# Mutating an antibody against a DUF1922 domain-containing protein

Our target was an archaeal DUF1922 domain-containing protein: MTEKKWLIIRCPACNMCFGNRSLSGRCPHCGQRVTDSAEVLGIAKSSSQLRIEVALANTPEDLRGALREKLSKNELLFDEQDTPSPNVLIEMIRRRSDETHSVGRITVNSVLADYHAEMEADGLMERAEQEGLVLRIADGRWQFLE

Our first reference was this antibody Fv, each chain numbered sequentially: VH: EVQLVESGGGLVKPGGSLKLSCTASGFTFSSYSMSWVRQTPEKRLEWVAFISTDGSYTYYPDTVKGRFTISRDNAENTLYLQMSSLKSEDTAIYYCARRHYATLDYWGLGTTLTVSS VL: DIQMTQSPSSLSASLGGRVTITCKASQDLNAPPAWYQHKPGKGPRLLIHYALLLHPGIPSRFSGSGSGRDYSFSISNLEPEDVATYYCLQMVSGRSFGAGTKLELK

The two are predicted to dock like this:
């Protein structure tokens, strides 16, 4: 079992929050070297949780409720421990379609990378074809039917 | 009411120097890190300097590193940008901006620097 | 450094219409970008936090969306005061702005 954890760190120089595996390296915002004295705000069990926690930590307290609500409604920010289902991935790809409701392989791969999905673009879209959700209109190009 | 007022812009020859000031009011200045951001004649916005709340940390992009120095006087609620070895590409409108979490939430009206022969 | 590719560089639209502006980051953003409006003679005005959240006091006809590398900003029901240049800003690694989008009326 490989359980990977992230520290949520506040930079002592610029106060921006960021994630890292350890108290090491440099703040990505200002370049200040991270030391053992940097404040650790918490831990996250996945990169999805980390993105949410860092977003909240970098948001004024009075706006955090609104942000949390928007993030909870956006399934794109799932916990990384729960690999998104193919149906969720296909819906995210549909949202990036052009004016003709079509997508190219580059867009499909971008979505797969964003969600760290270990599958091939052509395999996912073949499944979508088999389920009647898309038509293959050219090599590496698909059009959504709805 | 948060206000940031820049001053000190003008016309300078290449190789010259100029110091910009930004006076802050309506908030606790010492509680905020600050930046200078410039708008070029091509309408690009470029970050040019950062300073921490107590002034202990500063950071610059390579384009101005070694030529520009950001500083602050928290007792006077004033941010400064000392510029030297000025080049024509430094011609821009210079804004001071307040950092609030992951944004620059308040900006001044800007002060114009023109570097020309 | 993270490059923000903003498009289009300019656009022209009718009053009451809708426009959409995009920014694509050169790598995934851990902290989604902010969006700014800029008018000559004034400082930039913060519109959107974290790609999604309207800054207090900003009309709901402004909106933002996106994730990862691809972010969009939209204005619906265009009004004359929306004539401006719009920028995205990332602060994940250093600070970089998109090149800007100049919005004009037809």
């Amino acid at each position: 079992m490989t359980e990977k954890k992230w520290l949520i760190i506040r930079c002592p120089a610029c106060n921006m929050c960021f994630g890292n595996r350890s108290l090491s390296g440099r703040c990505p915002h200002c370049g200040q070297r991270v030391t053992d004295s940097a404040e650790v705000l918490g831990i996250a069990k996945s990169s999805s949780q980390l993105r949410i926690e860092v977003a909240l930590a970098n948001t004024p307290e009075d706006l955090r409720g609104a942000l949390r609500e928007k993030l909870s409604k956006n399934e794109l920010l799932f916990d990384e421990q729960d690999t998104p289902s193919p149906n969720v991935l296909i819906e995210m790809i549909r949202r990036r379609s052009d004016e003709t409701h079509s997508v190219g392989r580059i867009t499909v791969n971008s979505v797969l990378a964003d969600y760290h999905a270990e599958m091939e673009a052509d395999g996912l879209m073949e499944r979508a074809e088999q389920e009647g959700l898309v038509l293959r209109i050219a090599d590496g190009r698909w059009q959504f039917l709805e | 009411e948060v206000q940031l007022v820049e001053s000190g812009g003008g016309l300078v020859k290449p190789g010259g120097s100029l110091k910009l000031s930004c006076t802050a009011s309506g908030f606790t200045f010492s509680s905020y890190s600050m930046s200078w951001v410039r708008q070029t004649p091509e309408k690009r916005l470029e970050w040019v300097a950062f300073i921490s709340t107590d002034g202990s940390y500063t950071y610059y992009p390579d384009t101005v590193k070694g030529r520009f120095t950001i500083s602050r006087d928290n007792a006077e609620n004033t941010l400064y940008l000392q510029m030297s070895s000025l080049k024509s590409e430094d011609t821009a409108i210079y804004y001071c901006a307040r950092r609030h979490y992951a944004t620059l939430d308040y900006w001044g009206l800007g002060t114009t620097l023109t570097v020309s022969s | 450094d993270i490059q923000m590719t903003q498009s289009p560089s300019s656009l022209s639209a009718s009053l009451g219409g809708r426009v959409t502006i995009t920014c694509k980051a050169s790598q995934d953003l851990n902290a989604p970008p902010a969006w700014y409006q800029h008018k000559p003679g004034k400082g930039p005005r913060l519109l959107i936090h974290y790609a999604l959240l309207l800054h207090p006091g900003i009309p709901s006809r402004f909106s933002g969306s996106g994730s990862g590398r691809d972010y969009s900003f939209s204005i619906s029901n265009l009004e004359p005061e929306d004539v401006a240049t719009y920028y995205c800003l990332q602060m994940v690694s250093g600070r970089s702005f998109g090149a800007g989008t100049k919005l004009e009326l037809k």

Every structure and effect here came from computed predictions, not from measurement.

## 1. Heavy-chain 101, light-chain 91

We began with Y to G at heavy-chain position 101 and M to T at light-chain position 91. In simulations, this mutant was predicted to bind far less favorably than the reference.

Y101, in CDR-H3, had rested against target N58, T59 and P60, while M91 touched target H29 and hydrogen-bonded to it through its backbone. Glycine offers no side chain to cover that surface, but the mutant could not be placed reliably, leaving the cause uncertain.

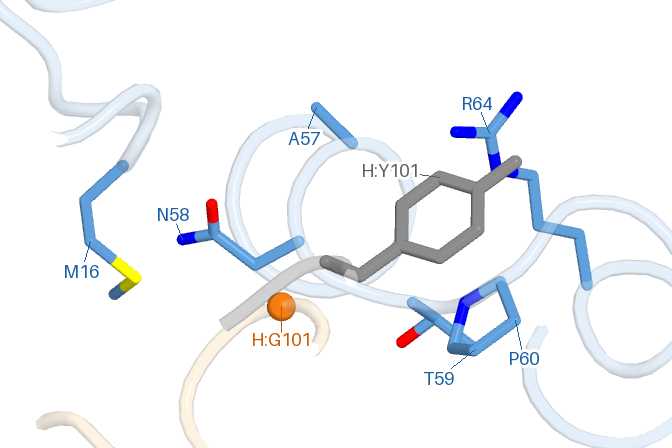
Heavy-chain Y to G at position 101 near target N58, T59 and P60, with the old side chain gray, the new orange and the target blue. These views use one predicted model apiece and draw its polar contacts as dashes; a bond that most other predictions lack is treated as absent in the text.

## 2. Light-chain 93 and 94

Next came S to D at light-chain position 93 and G to V at position 94. Our model estimated that binding was essentially unchanged.

The backbone hydrogen bond to target P28 moved from G94 to D93, while V94 made no lasting contact. One bond apparently substituted for the other, and we kept the reference.

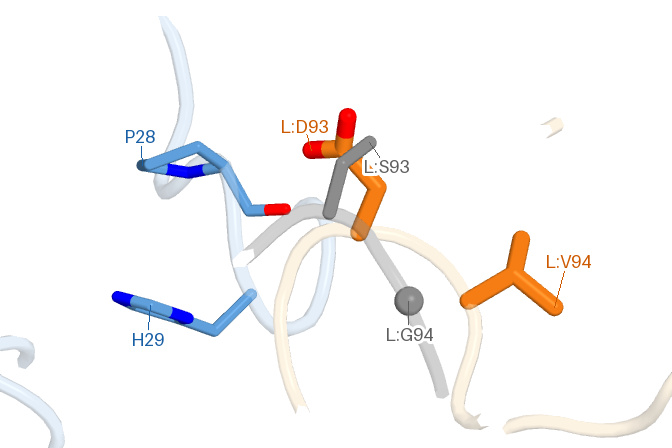
Light-chain S to D at position 93 and G to V at 94, near target P28 and H29.

## 3. Heavy-chain 100, light-chain 56

We paired H to V at heavy-chain position 100 with P to L at light-chain position 56. In predicted binding, this was a large step backward.

H100 had lain against target P60, and P56 against target L63. The mutant's position was uncertain. Flat rings stack well on proline, so valine may have been a poor substitute.

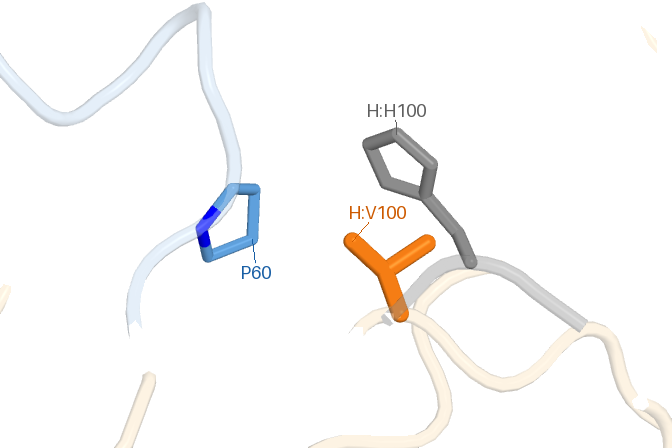
Heavy-chain H to V at position 100, near target P60.

## 4. Heavy-chain 59, light-chain 28

Here we tried Y to V at heavy-chain position 59 and D to V at light-chain position 28. Together, they appeared binding-neutral in the model.

Both original residues had only grazed the target. V59 now met target C30, V28 met target D82, and heavy-chain Y57 gained hydrogen bonds to the target backbone. But light-chain L53 and P56 lost target L63, perhaps cancelling those gains. The reference stayed.

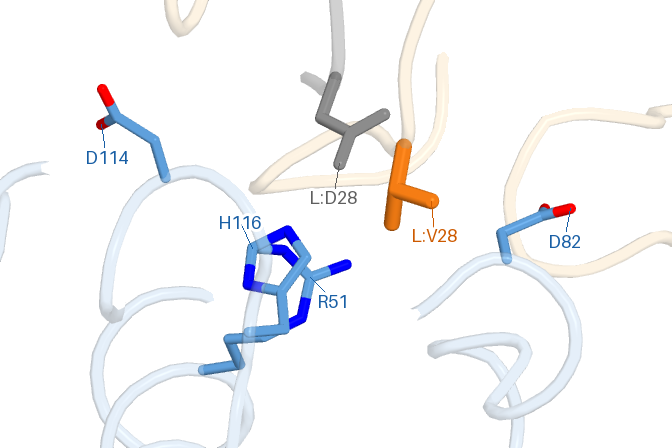
Light-chain D to V at position 28, near target R51 and D82.

## 5. Heavy-chain 33 and 102

This mutant combined S to Q at heavy-chain position 33 with A to W at position 102. Judged against the reference, it had diminished predicted binding.

S33 had merely brushed target C14, but A102 sat against target M16 and made a backbone hydrogen bond to target N58. No dependable complex emerged; tryptophan may have crowded that close approach.

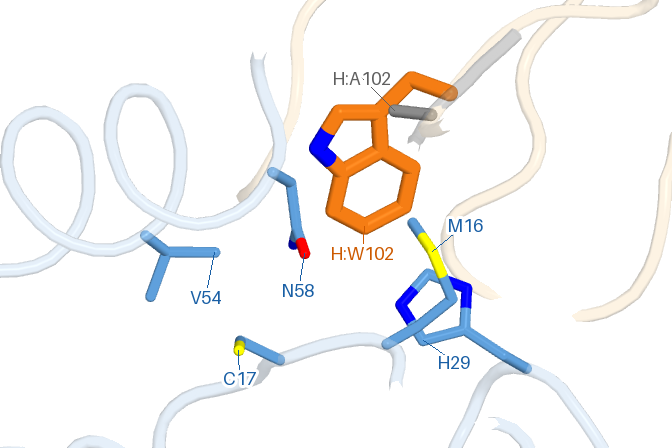
Heavy-chain A to W at position 102, near target M16 and N58.

## 6. Heavy-chain 101 and 102

We then made Y to I at heavy-chain position 101 and A to Y at position 102. The simulated mutant was expected to bind much less favorably than the reference.

This removed the ring from target N58 through P60 and put one where alanine had fitted beside target M16. Either could explain why the model found no convincing arrangement.

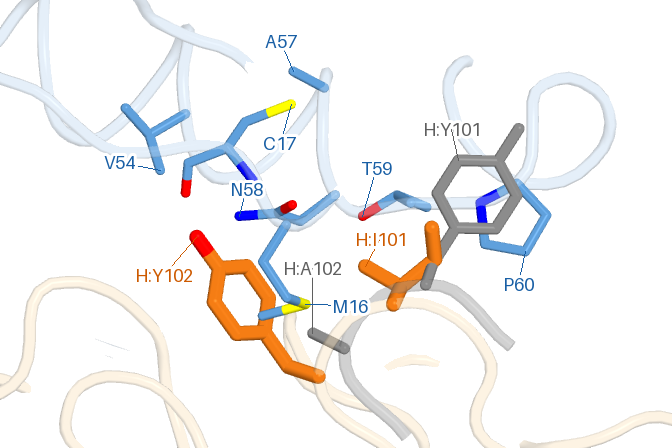
Heavy-chain Y to I at position 101 and A to Y at 102, overlaid on the earlier pose near target M16 and N58.

## 7. Heavy-chain 100, light-chain 53

Next were H to M at heavy-chain position 100 and L to Y at light-chain position 53. Our model estimated that they sharply diminished binding.

L53, in CDR-L2, had nestled against a target helix at L63, A66, L67 and K70. Tyrosine may have been too bulky there, and methionine removed the ring beside target P60. The new contacts could not be resolved.

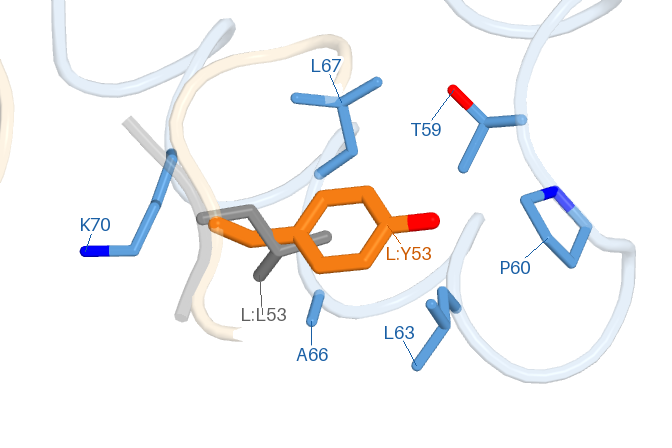
Light-chain L to Y at position 53, overlaid on the earlier pose near target L63, A66, L67 and K70.

## 8. Heavy-chain 99, light-chain 29

We tried R to M at heavy-chain position 99 with L to I at light-chain position 29. For predicted binding, this was a step backward.

R99 had hydrogen-bonded to the backbone of target C14 and touched target M16, whereas L29 only skimmed target R51. The mutant's placement was unreliable, but losing arginine's hydrogen-bond donors seemed the likelier cause.

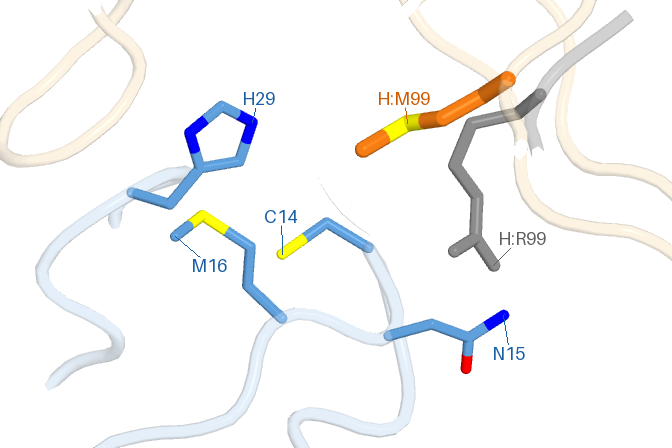
Heavy-chain R to M at position 99, near target C14, N15 and M16.

## 9. Heavy-chain 101, light-chain 94

Then came Y to R at heavy-chain position 101 and G to A at light-chain position 94. In the model, the pair appeared to disfavor binding strongly.

No trustworthy complex formed. Although G94 had bonded to target P28, valine had been tolerated there in mutant 2. Suspicion therefore fell on flexible, charged arginine replacing the ring against target N58 through P60.

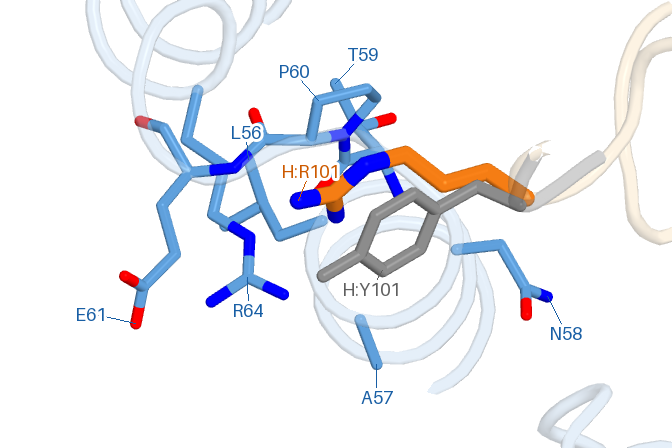
Heavy-chain Y to R at position 101, overlaid on the earlier pose near target N58, T59 and P60.

## 10. Heavy-chain 101, light-chain 30

We combined Y to A at heavy-chain position 101 with N to D at light-chain position 30. Against the reference, predicted binding was greatly diminished.

N30 had scarcely reached target R51, while alanine could cover little of tyrosine's footprint on target N58 through P60. That was the probable cost, though the mutant's position remained unclear.

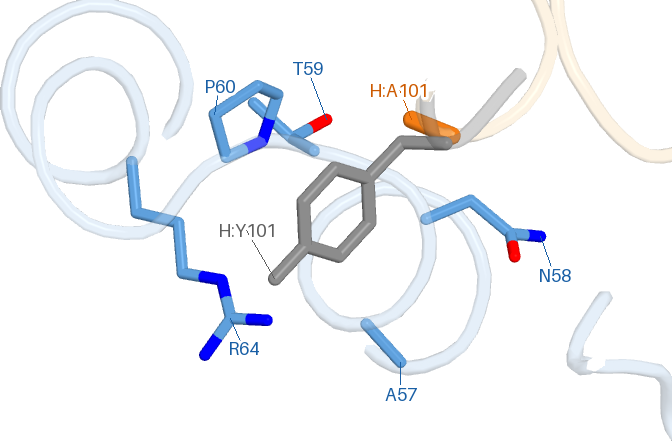
Heavy-chain Y to A at position 101, overlaid on the earlier pose near target N58, T59 and P60.

## 11. Light-chain 53 and 95

Here the mutations were L to Q at light-chain position 53 and R to I at position 95. In simulations, the mutant's computed binding was far less favorable.

Glutamine brought a polar amide to the largely hydrophobic patch around target L63 and L67. Isoleucine could not reproduce R95's hydrogen bond to target H29. With no credible complex, either might have mattered.

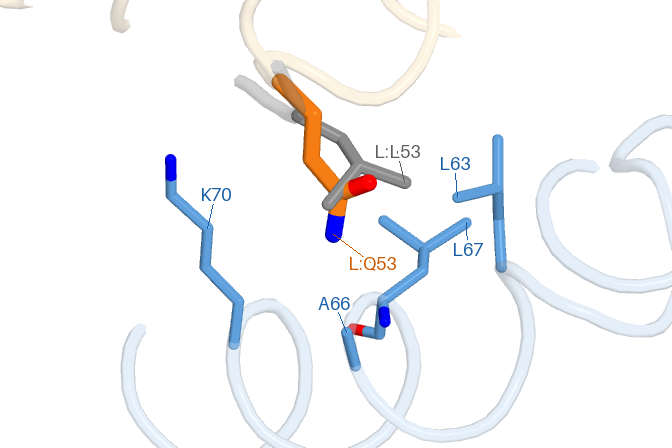
Light-chain L to Q at position 53, near target L63, A66, L67 and K70.

## 12. Heavy-chain 101 and 102

We next tried Y to M at heavy-chain position 101 and A to H at position 102. Our model estimated a steep loss of binding.

Again the antibody could not be positioned reliably. Methionine lacks tyrosine's flat face for target P60, and histidine probably needed more room than existed beside target M16 and N58.

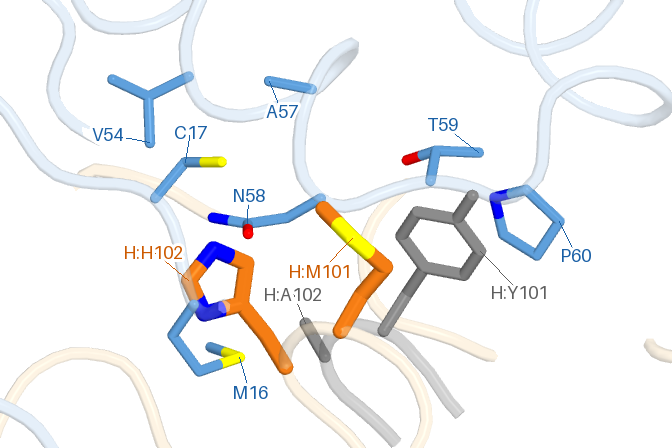
Heavy-chain Y to M at position 101 and A to H at 102, overlaid on the earlier pose near target M16 and N58.

## 13. Light-chain 53 and 92

This mutant carried L to V at light-chain position 53 and V to S at position 92. In predicted binding, it was a large improvement and became the reference.

V53 kept target L63, A66 and L67 but released target K70. Neighboring L52 gained contact with target L67 and a backbone hydrogen bond to target K70, and light-chain H49 reached target P60. Smaller but still hydrophobic, valine may have let the loop settle closer.

Where V92 had only grazed the target, S92 bonded through its backbone to target H29, although light-chain G94 lost its bond to target P28. We could not divide the credit.

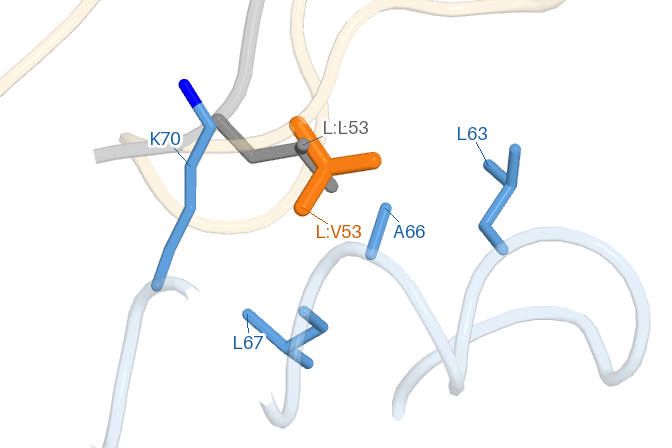
Light-chain L to V at position 53, near target L63, A66, L67 and K70.

## 14. Heavy-chain 33 and 100

On that reference, we made S to D at heavy-chain position 33 and H to Y at position 100. Together, they appeared to favor binding in the model, and we carried both forward.

S33 had lacked a stable contact, whereas D33 hydrogen-bonded to target N15. Y100 retained contact with target P60, preserving a ring as valine and methionine had not. Light-chain M91 also reached target M16, and heavy-chain Y59 met target A13.

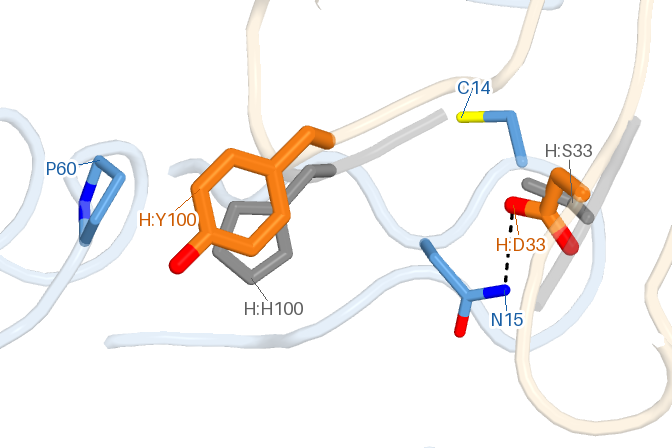
Heavy-chain S to D at position 33 and H to Y at 100, near target C14, N15 and P60.

## 15. Heavy-chain 57, light-chain 30

Next came Y to V at heavy-chain position 57 and N to Y at light-chain position 30. Judged against the reference, predicted binding was diminished.

Y57 had spanned target P12, A13 and Q32; valine reached only A13, which heavy-chain Y59 now lost. Y30 leaned on target P28, which asparagine had just brushed, but apparently did not compensate.

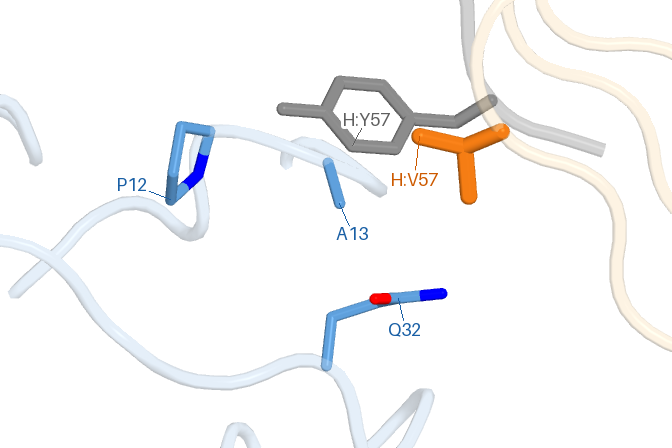
Heavy-chain Y to V at position 57, near target P12, A13 and Q32.

## 16. Light-chain 31 and 33

We tried A to L at light-chain position 31 and P to L at position 33. In simulations, this mutant was predicted to bind more favorably, and it became the reference.

Position 31 traded glancing contact with target M16 and H29 for glancing contact with target L71, and position 33 stayed uninvolved. Heavy-chain R99 gained contact with target N15, while heavy-chain Y59 lost target A13. These contacts did not readily explain the gain.

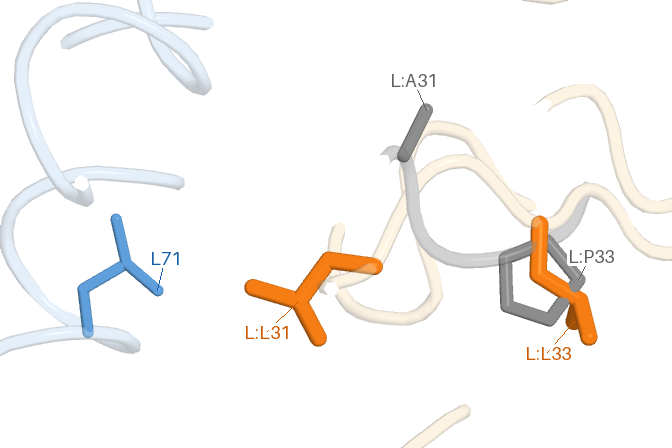
Light-chain A to L at position 31 and P to L at 33, near target L71, with the old binder overlaid on the new pose.

## 17. Heavy-chain 102, light-chain 52

We paired A to F at heavy-chain position 102 with L to E at light-chain position 52. Our model estimated that they greatly diminished binding.

Phenylalanine again put bulk beside target M16, and glutamate put charge where leucine had lain against target L67 and K70. Both were plausible culprits, but the mutant's placement was too uncertain to tell.

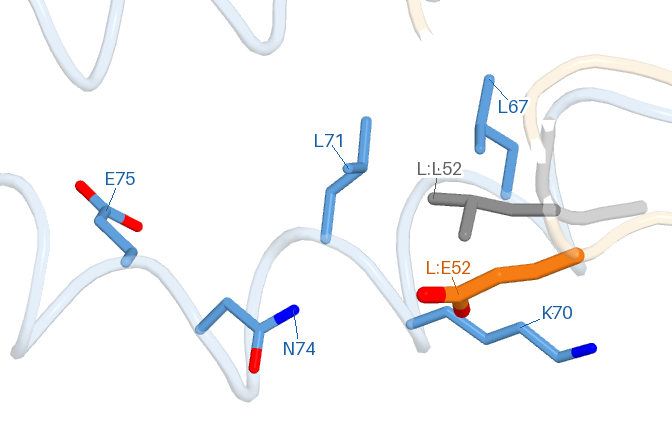
Light-chain L to E at position 52, near target L67, K70 and L71.

## What the predictions favored

Mutant 16, which included the mutations of mutants 13 and 14, was our best design, with a confidently modelled interface and far better predicted binding than the start: VH: EVQLVESGGGLVKPGGSLKLSCTASGFTFSSYDMSWVRQTPEKRLEWVAFISTDGSYTYYPDTVKGRFTISRDNAENTLYLQMSSLKSEDTAIYYCARRYYATLDYWGLGTTLTVSS VL: DIQMTQSPSSLSASLGGRVTITCKASQDLNLPLAWYQHKPGKGPRLLIHYALVLHPGIPSRFSGSGSGRDYSFSISNLEPEDVATYYCLQMSSGRSFGAGTKLELK

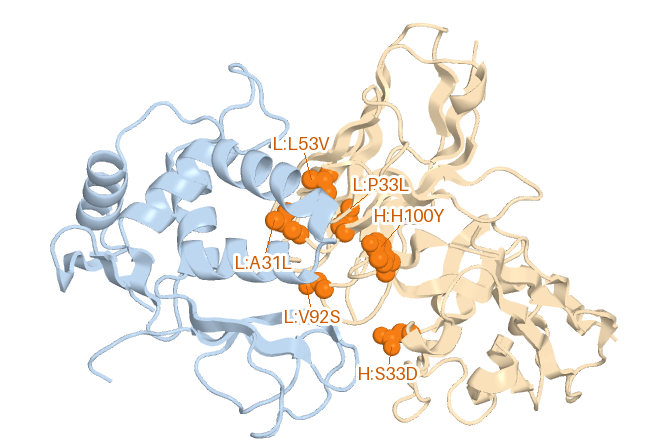
The final complex, with the target pale blue, the binder pale orange and side chains differing from the start as orange spheres.

So what did this target want? All mutations came in pairs, so these preferences remain inferences.

Around target N58 through P60, the predictions favored rings at heavy-chain positions 100 and 101, with tyrosine at both, followed by a small alanine at 102. Around target A13 through N15, they favored heavy-chain D33 and R99 for hydrogen bonding, alongside aromatic F50 and Y57.

Along the target helix from L63 to K70, they favored hydrophobic light-chain residues: leucine at 52 and compact valine at 53. Target H29 was held by backbone hydrogen bonds from light-chain S92 and G94.

The predictions argued against replacing heavy-chain Y101 or R99, enlarging heavy-chain A102, shrinking heavy-chain Y57, or presenting bulky or polar side chains to that helix.